The target is dCTP deaminase from Alphaproteobacteria.

Target sequence: MKLSDIDIRRYLEAGWLAIDPLVERHIGPMSVDLSLATRFLFFKHSQLELINVRESTLKDELKQADLMDEIDVGHEGKFILQPGQFALGSTVERVSLPNDLAGWLDGRSSLARVGLMVHATAHTLEPGWDGAITLEFFNAGNVALALHPGVRICAVSFEKLSTPVERDYGEKGGRYQGQQGPQASRLNG

Starting binder sequence: GERVLKAERQLRRYFKAMMAEFQAELRAAREEGGAAGEREIEYIRHKMENMRRQFEAAMEGLRQ

Co-folded model of the target and the binder:
């Protein structure tokens, strides 16, 4: 069962769900909009001619080559994403899920129309998740894109499970538990 | 033009790579099984559908 805006507010008021910071106007009928943070990881020298896509190998290739740099563009800055460039970022908001909610993250069609592809790196937003959300960006368009911190970059919706999970994300040693910024080293996870 | 065709090839390559990654995750979730595996399958299917929607929107944008 997907949570409506009333259900989301009830979960937030009860302290079962946390979104920090919470911007009231970001709560939609069935989702909460999340904001782009200031820190980005990107490939050194833009040498993405070929990445072998095999079962469970992508993170190993990135780690092994030490291909990514980090930048904090600040609140008033911007990250320029060139055509064909891949980068990582994160949400400003830290999201804490109870053991009876899963989270679904969606990119925005308006951003995709200008070529900005967005999705979560995390395997799932599992019950017990606690942290910011690492995002993967790809500019599939033909013009450079300026990514401004604070823009509504994605939305999260919530589904109530029929029963709470036995072992939540933190108890399983979740790879992204407690993160505050993008983490390339956990792409397999 | 040639620039649009390059962008379409990049988009298709990116989409194919991401779907292959999600398919690998889906296979792992099916092997896991149980209630945890079924939940993970639902999440991965959602990610795949979201990626398809973005791909279609991006293709439309390239042709404007």
């Amino acid at each position: 069962m997907k949570l409506s805006d009333i259900d989301i507010r009830r979960y937030l008021e009860a302290g079962w769900l946390a979104i920090d910071p919470l911007v009231e106007r970001h709560i939609g009928p069935m989702s909460v909009d999340l904001s782009l943070a200031t820190r980005f990881l990107f490939f050194k020298h833009s040498q993405l001619e070929l990445i072998n896509v095999r079962e469970s190998t992508l993170k190993d290739e990135l780690k092994q080559a030490d291909l990514m740099d980090e930048i904090d563009v600040g609140h008033e800055g911007k990250f320029i994403l060139q055509p064909g460039q891949f980068a990582l970022g994160s949400t400003v908001e830290r999201v804490s899920l109870p053991n009876d909610l899963a989270g679904w993250l969606d990119g925005r069609s308006s951003l995709a129309r200008v070529g900005l592809m967005v999705h979560a790196t995390a395997h799932t937003l599992e019950p017990g998740w606690d942290g910011a959300i690492t995002l993967e960006f790809f500019n599939a368009g033909n013009v450079a894109l300026a990514l401004h911190p604070g823009v509504r970059i994605c939305a999260v919706s919530f589904e109530k499970l029929s029963t709470p999970v036995e072992r939540d994300y933190g108890e399983k040693g979740g790879r992204y538990q407690g993160q505050q910024g993008p983490q390339a080293s956990r792409l397999n996870g | 033009g040639e620039r649009v065709l390059k962008a379409e090839r990049q988009l298709r390559r990116y989409f194919k790579a991401m779907m292959a990654e999600f398919q690998a995750e889906l296979r792992a979730a099916r092997e896991e099984g149980g209630a945890a595996g079924e939940r993970e399958i639902e999440y991965i299917r959602h990610k795949m559908e979201n990626m398809r929607r973005q791909f279609e929107a991006a293709m439309e944008g390239l042709r404007q």

All structures and binding outcomes here come from computational prediction, not from measurement.

## Design 1: M51Y, Q54F

The M51Y/Q54F variant is predicted to bind far worse than the starting sequence. In the parent sequence, Met51 on helix 2 lies against target His119, while Gln54 touches target Ala112 and Met117 and hydrogen-bonds to the Val118 backbone. The variant cannot be placed reliably. Phenylalanine cannot make that bond, and either new ring may crowd the interface.

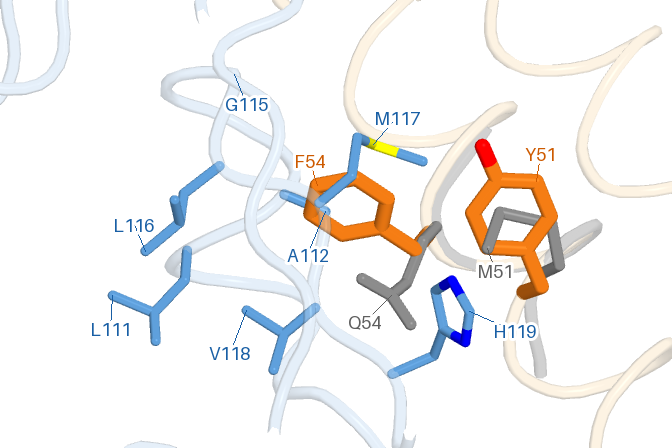
M51Y and Q54F overlaid on the parent pose near target Ala112, Met117, Val118 and His119, with old side chains gray, new ones orange and target residues blue. Only one of the repeated predictions is pictured each time, with dashes for its possible hydrogen bonds; the description keeps to bonds found in a majority of the models.

## Design 2: N50K

With N50K present, the binder's predicted hold loosens sharply. Asn50 on helix 2 rests on target Asp106 and hydrogen-bonds to the Gly107 backbone; with lysine, no dependable pose emerges. A positive charge near aspartate might look attractive, but this site seems to need the short amide.

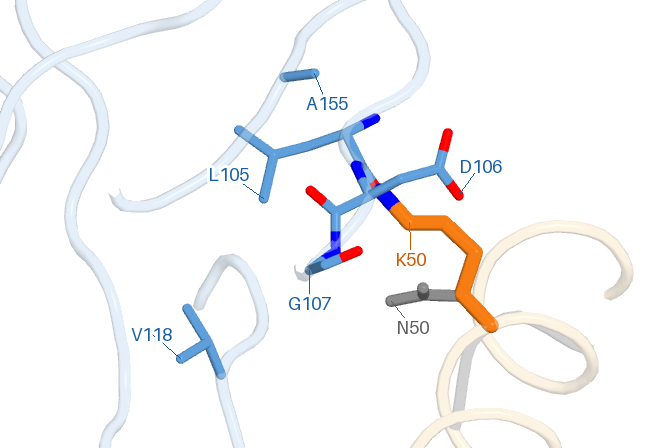
N50K overlaid on the parent pose near target Asp106 and Gly107.

## Design 3: Q10E, A17W, Q54F

According to the prediction, the Q10E/A17W/Q54F variant binds worse than the parent sequence. On helix 1, Gln10 contacts target Phe138 and Ala17 contacts target Val53. The variant's placement is uncertain. Losing the Gln54 hydrogen bond is again a suspect, though the added charge or bulky tryptophan could also matter.

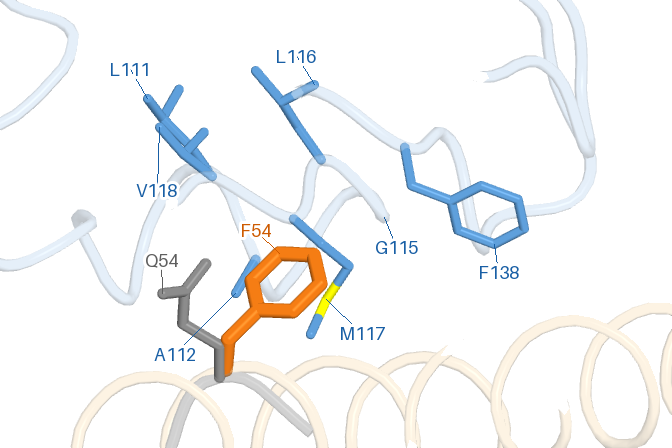
Q54F overlaid on the parent pose near target Ala112, Met117 and Val118.

## Design 4: V4S, R13L, N50R

The V4S/R13L/N50R variant is expected to bind far worse, and its pose is unresolved. In the parent sequence, Val4 only grazes target Asn142 and Arg13 makes no lasting contact. N50R is therefore the likeliest cause, since it puts another long, positive side chain in place of the amide bonded to target Gly107.

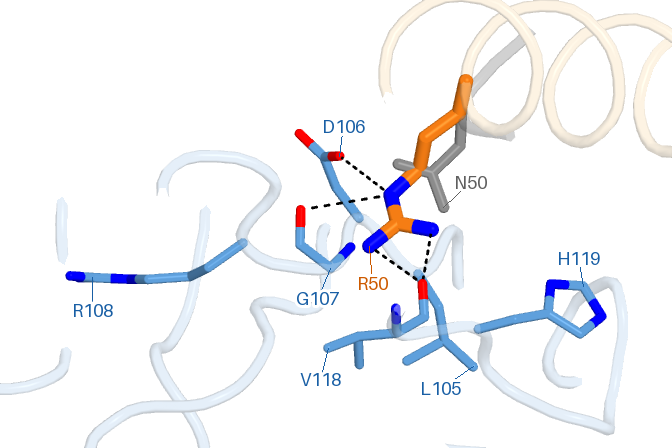
N50R near target Asp106, Gly107 and Arg108.

## Design 5: E40R

Provided E40R is present, the modelled hold tightens. Glu40 on helix 2 brushes target His123, and arginine brushes both His123 and Thr124. Farther away, binder Gln10 gains a hydrogen bond to the target Ala140 backbone. These modest changes hardly explain the gain, though removing a negative charge near target Glu126 may help. This design becomes the parent sequence.

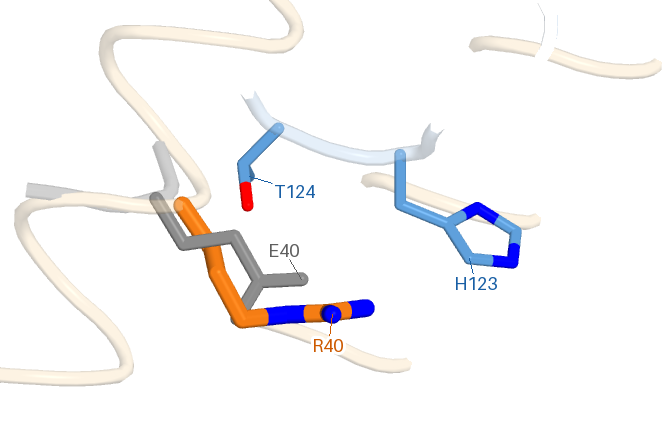
E40R beside target His123 and Thr124.

## Design 6: Y14P, E21D, G61Y

The prediction has the Y14P/E21D/G61Y variant binding far worse than the parent sequence. Tyr14 normally covers target Met117 and Phe138, Glu21 forms a salt bridge with target Lys59, and Gly61 lightly touches target Arg113. The variant has no reliable pose. Proline is the main suspect, as it removes the aromatic ring and tends to break helices.

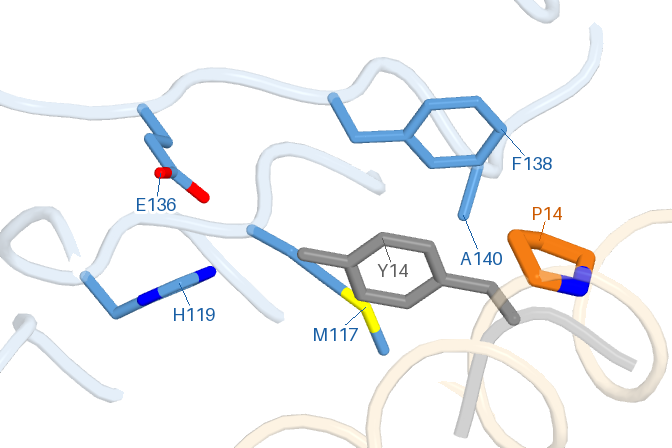
Y14P near target Met117 and Phe138.

## Design 7: Q10R, R40H

The Q10R/R40H variant is predicted to bind better. Gln10 touches target Phe138 and hydrogen-bonds to the backbone from Asn139 to Gly141. Arg10 keeps the Phe138 contact and the Gly141 bond, and its longer chain also lies against target Pro83, Gly84 and Ala140. His40 turns a glancing contact into packing on target Thr124 and a hydrogen bond to Glu126. Either mutation could account for the gain, and both carry forward.

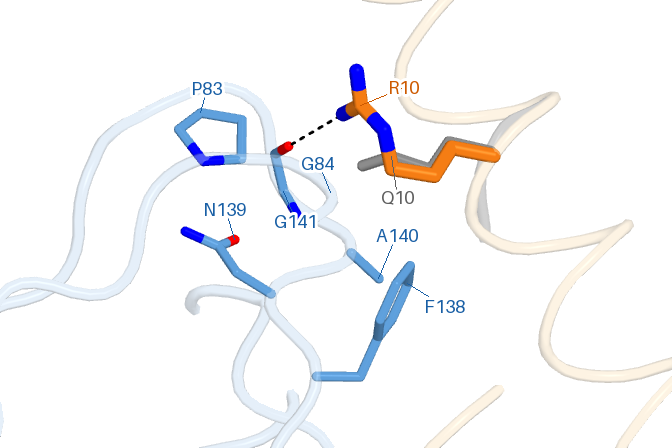
Q10R among target Pro83, Gly84, Phe138, Ala140 and Gly141.

## Design 8: R3F, K47R, E60K

With R3F, K47R and E60K present, the hold is predicted to loosen. Phe3 and Arg47 each replace a faint contact with packing and a hydrogen bond, to target Asn142 and His123 respectively. Binder Tyr43 shifts from target His123 to Ala102. Lys60, however, loses the salt bridge that Glu60 makes with target Arg113, which may outweigh the additions.

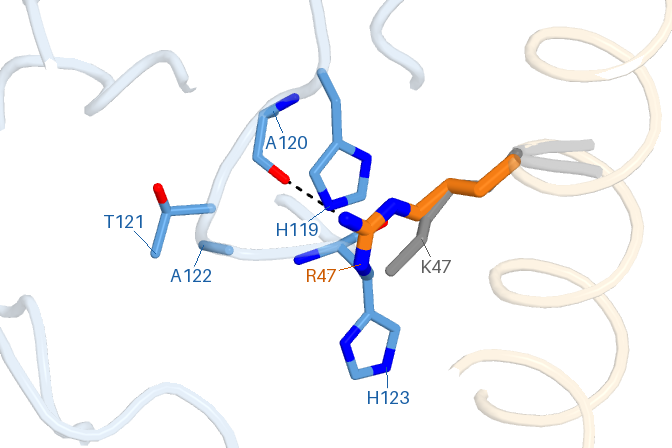
K47R beside target Ala122 and His123.

## Design 9: E25V, M51R, A58F

According to the prediction, the E25V/M51R/A58F variant binds far worse, with no settled pose. Valine cannot keep the Glu25 hydrogen bond to target His123. Arginine brings a charge to where Met51 meets target His119, and phenylalanine adds bulk where Ala58 just reaches target Ala112, Arg113 and Met117. Any of these could be responsible.

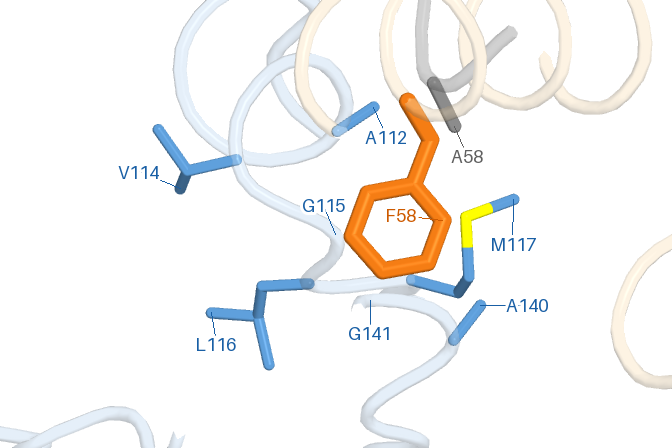
A58F overlaid on the parent pose near target Ala112 and Met117.

## Design 10: Y14V, M18Q, M51Y

The Y14V/M18Q/M51Y variant is expected to bind far worse and cannot be positioned with confidence. Valine has less reach than Tyr14 toward target Met117 and Phe138. The other mutations replace the flexible, nonpolar methionines against target His119 with a polar amide and a rigid ring. Together they probably spoil the central packing.

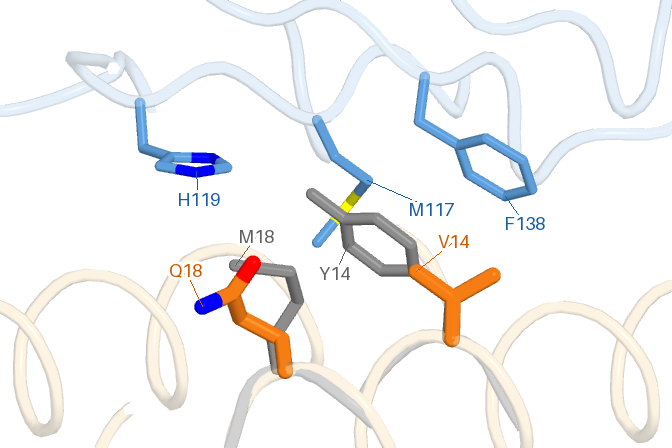
Y14V and M18Q overlaid on the parent pose near target Met117, His119 and Phe138.

## Design 11: M18V, I44A, K47R

Provided M18V, I44A and K47R are present, the predicted hold tightens. Val18 still touches target His119, and position 44 has no stable contact before or after. Where Lys47 only skims the target, Arg47 lies on His123 and hydrogen-bonds to the Ala120 and Ala122 backbone. Other contacts shift, including the loss of a salt bridge from binder Arg53 to target Asp106.

Arginine's branched tip suits backbone carbonyls, making it a plausible contributor. K47R also appears in design 8, however, and is never tested alone. All three mutations enter the parent sequence.

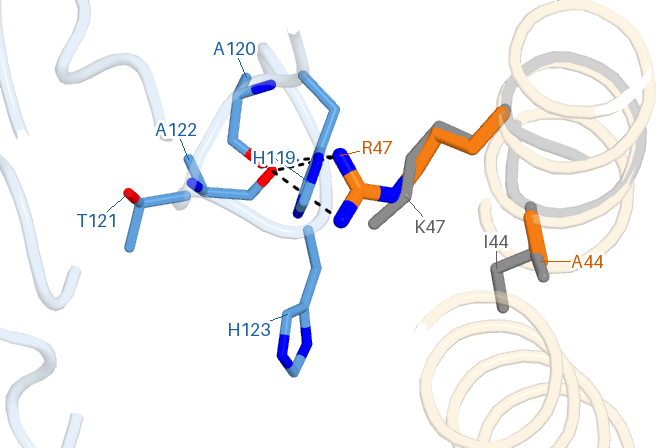
K47R and I44A, with target residues His119 to His123.

## Design 12: R3Q, L11Q, A57R

In the prediction, the R3Q/L11Q/A57R variant binds far worse than the parent sequence. Position 3 remains marginal. Gln11 keeps the leucine's contact with target Ala140 but loses Met117. Arg57 touches target Ser109, Ala112 and Arg113, as alanine does, but sets a positive charge beside Arg113. Lost nonpolar packing and charge repulsion are both likely costs.

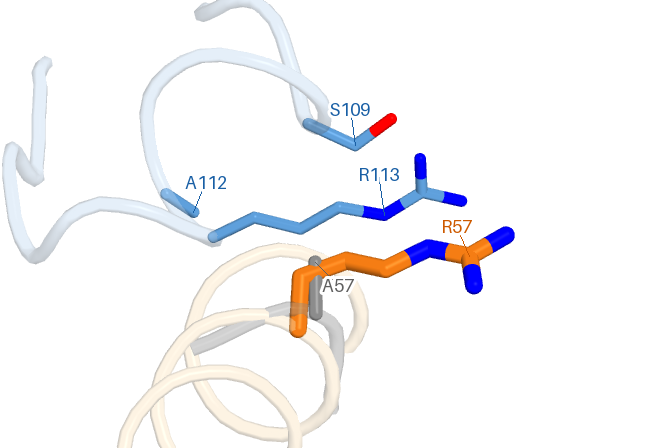
A57R beside target Ser109, Ala112 and Arg113.

## Design 13: E21L, Y43H, F55Y

The E21L/Y43H/F55Y variant is predicted to bind better. Glu21 now sits near the like-charged target Glu136, and leucine removes that pairing without making contacts of its own. His43 gives up the tyrosine's contact with target Ala102, stays on Trp104 and Thr124, and adds hydrogen bonds to Thr124 and Glu159. Position 55 still only brushes target Met117.

Nearby, binder His40 gains contact with target His123, while binder His46 lets go of Asp106. The new bonds and reduced repulsion may both help. All three mutations are kept.

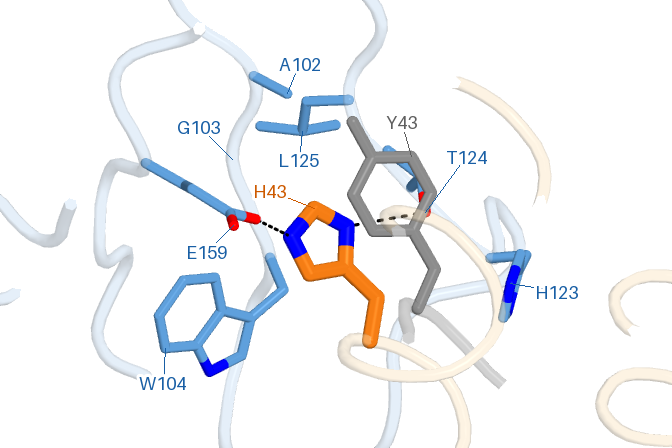
Y43H near target Trp104, Thr124 and Glu159.

## Design 14: R3A, F22L

With R3A and F22L present, the modelled hold loosens greatly. Position 3 grazes target Asn142 either way. Leu22 loses the contact Phe22 makes with target His119, and binder Glu25 comes away from target His123. Regained bonds from binder His46 and Arg53 to target Asp106 do not compensate. The aromatic ring probably anchors this part of helix 1.

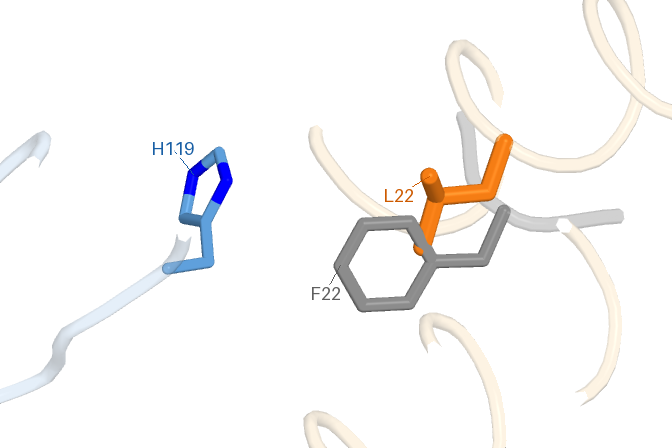
F22L near target His119.

## Design 15: F22D, H43R

According to the prediction, the F22D/H43R variant binds far worse, and its placement is unreliable. Aspartate replaces the ring against target His119 with a small, charged group. Arginine may be too long to reproduce the His43 bonds to target Thr124 and Glu159. The two effects cannot be separated.

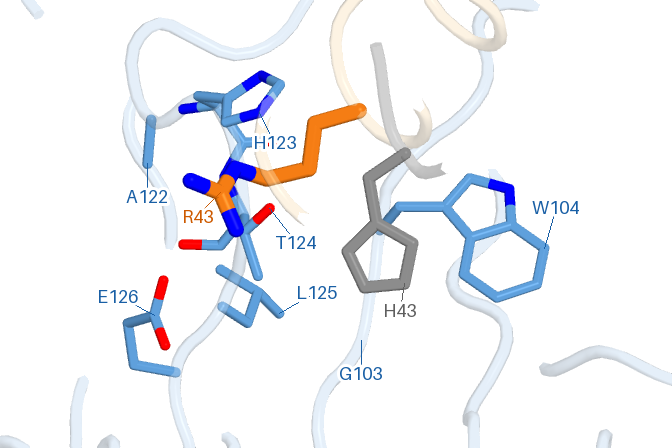
H43R overlaid on the parent pose near target Trp104, Thr124 and Glu126.

## Design 16: Y14G, H43W, N50Y

The Y14G/H43W/N50Y variant is expected to bind far worse, again without a trustworthy pose. Glycine removes the side chain covering target Met117 and Phe138. Large rings replace His43 and Asn50, probably disrupting their hydrogen bonds to target Thr124, Glu159 and Gly107.

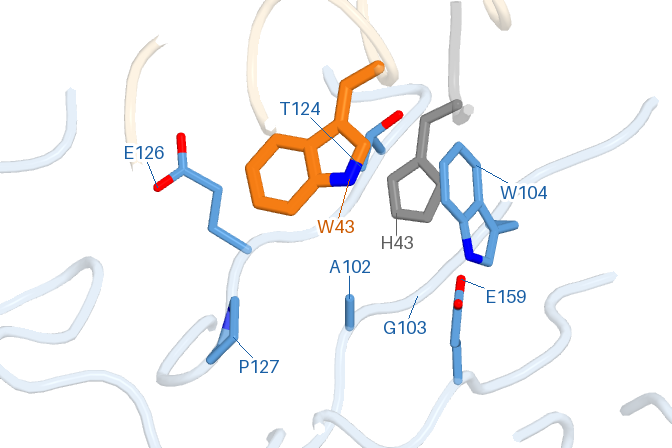
H43W near target Trp104, Thr124 and Glu159.

## What the predictions favor

The best sequence is design 13, which carries Q10R, M18V, E21L, E40H, Y43H, I44A, K47R and F55Y. It has a confidently modelled interface and is predicted to bind far better than the start.

Final binder sequence: GERVLKAERRLRRYFKAVMALFQAELRAAREEGGAAGERHIEHARHRMENMRRQYEAAMEGLRQ

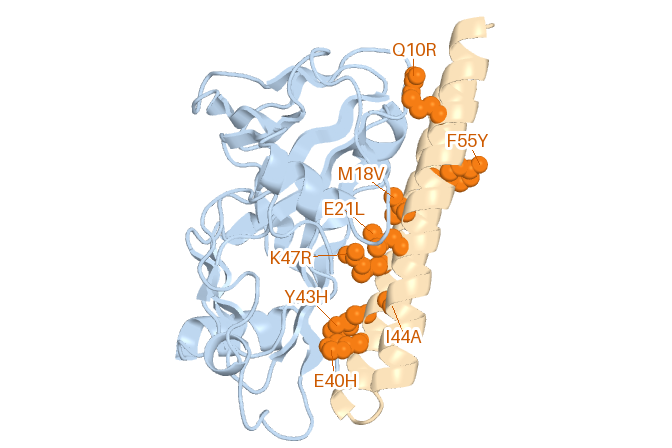
The final complex, with the target pale blue, the binder pale orange and side chains that differ from the start as orange spheres.

The predictions favor nonpolar packing at the center, with binder Leu11 and Tyr14 over target Met117, Phe138 and Ala140, and binder Phe22 and Met51 against target His119. Short or medium amides at binder positions 50 and 54 reach the target backbone at Gly107 and Val118, and a small Ala57 fits beside target Ala112 and Arg113.

Around this core, they favor side chains that both pack and hydrogen-bond. These are Arg10 at the target's Pro83 and Gly141 loops, Glu25 and Arg47 around target His123, and His40 and His43 by target Thr124, Glu126 and Glu159.

The clearest thing to avoid is a long side chain in place of Asn50. Evidence from combined mutations also argues against shrinking Tyr14 or Phe22, making position 11 polar, putting bulky residues at 51 or 54, and placing positive charge at 57 or 60 near target Arg113.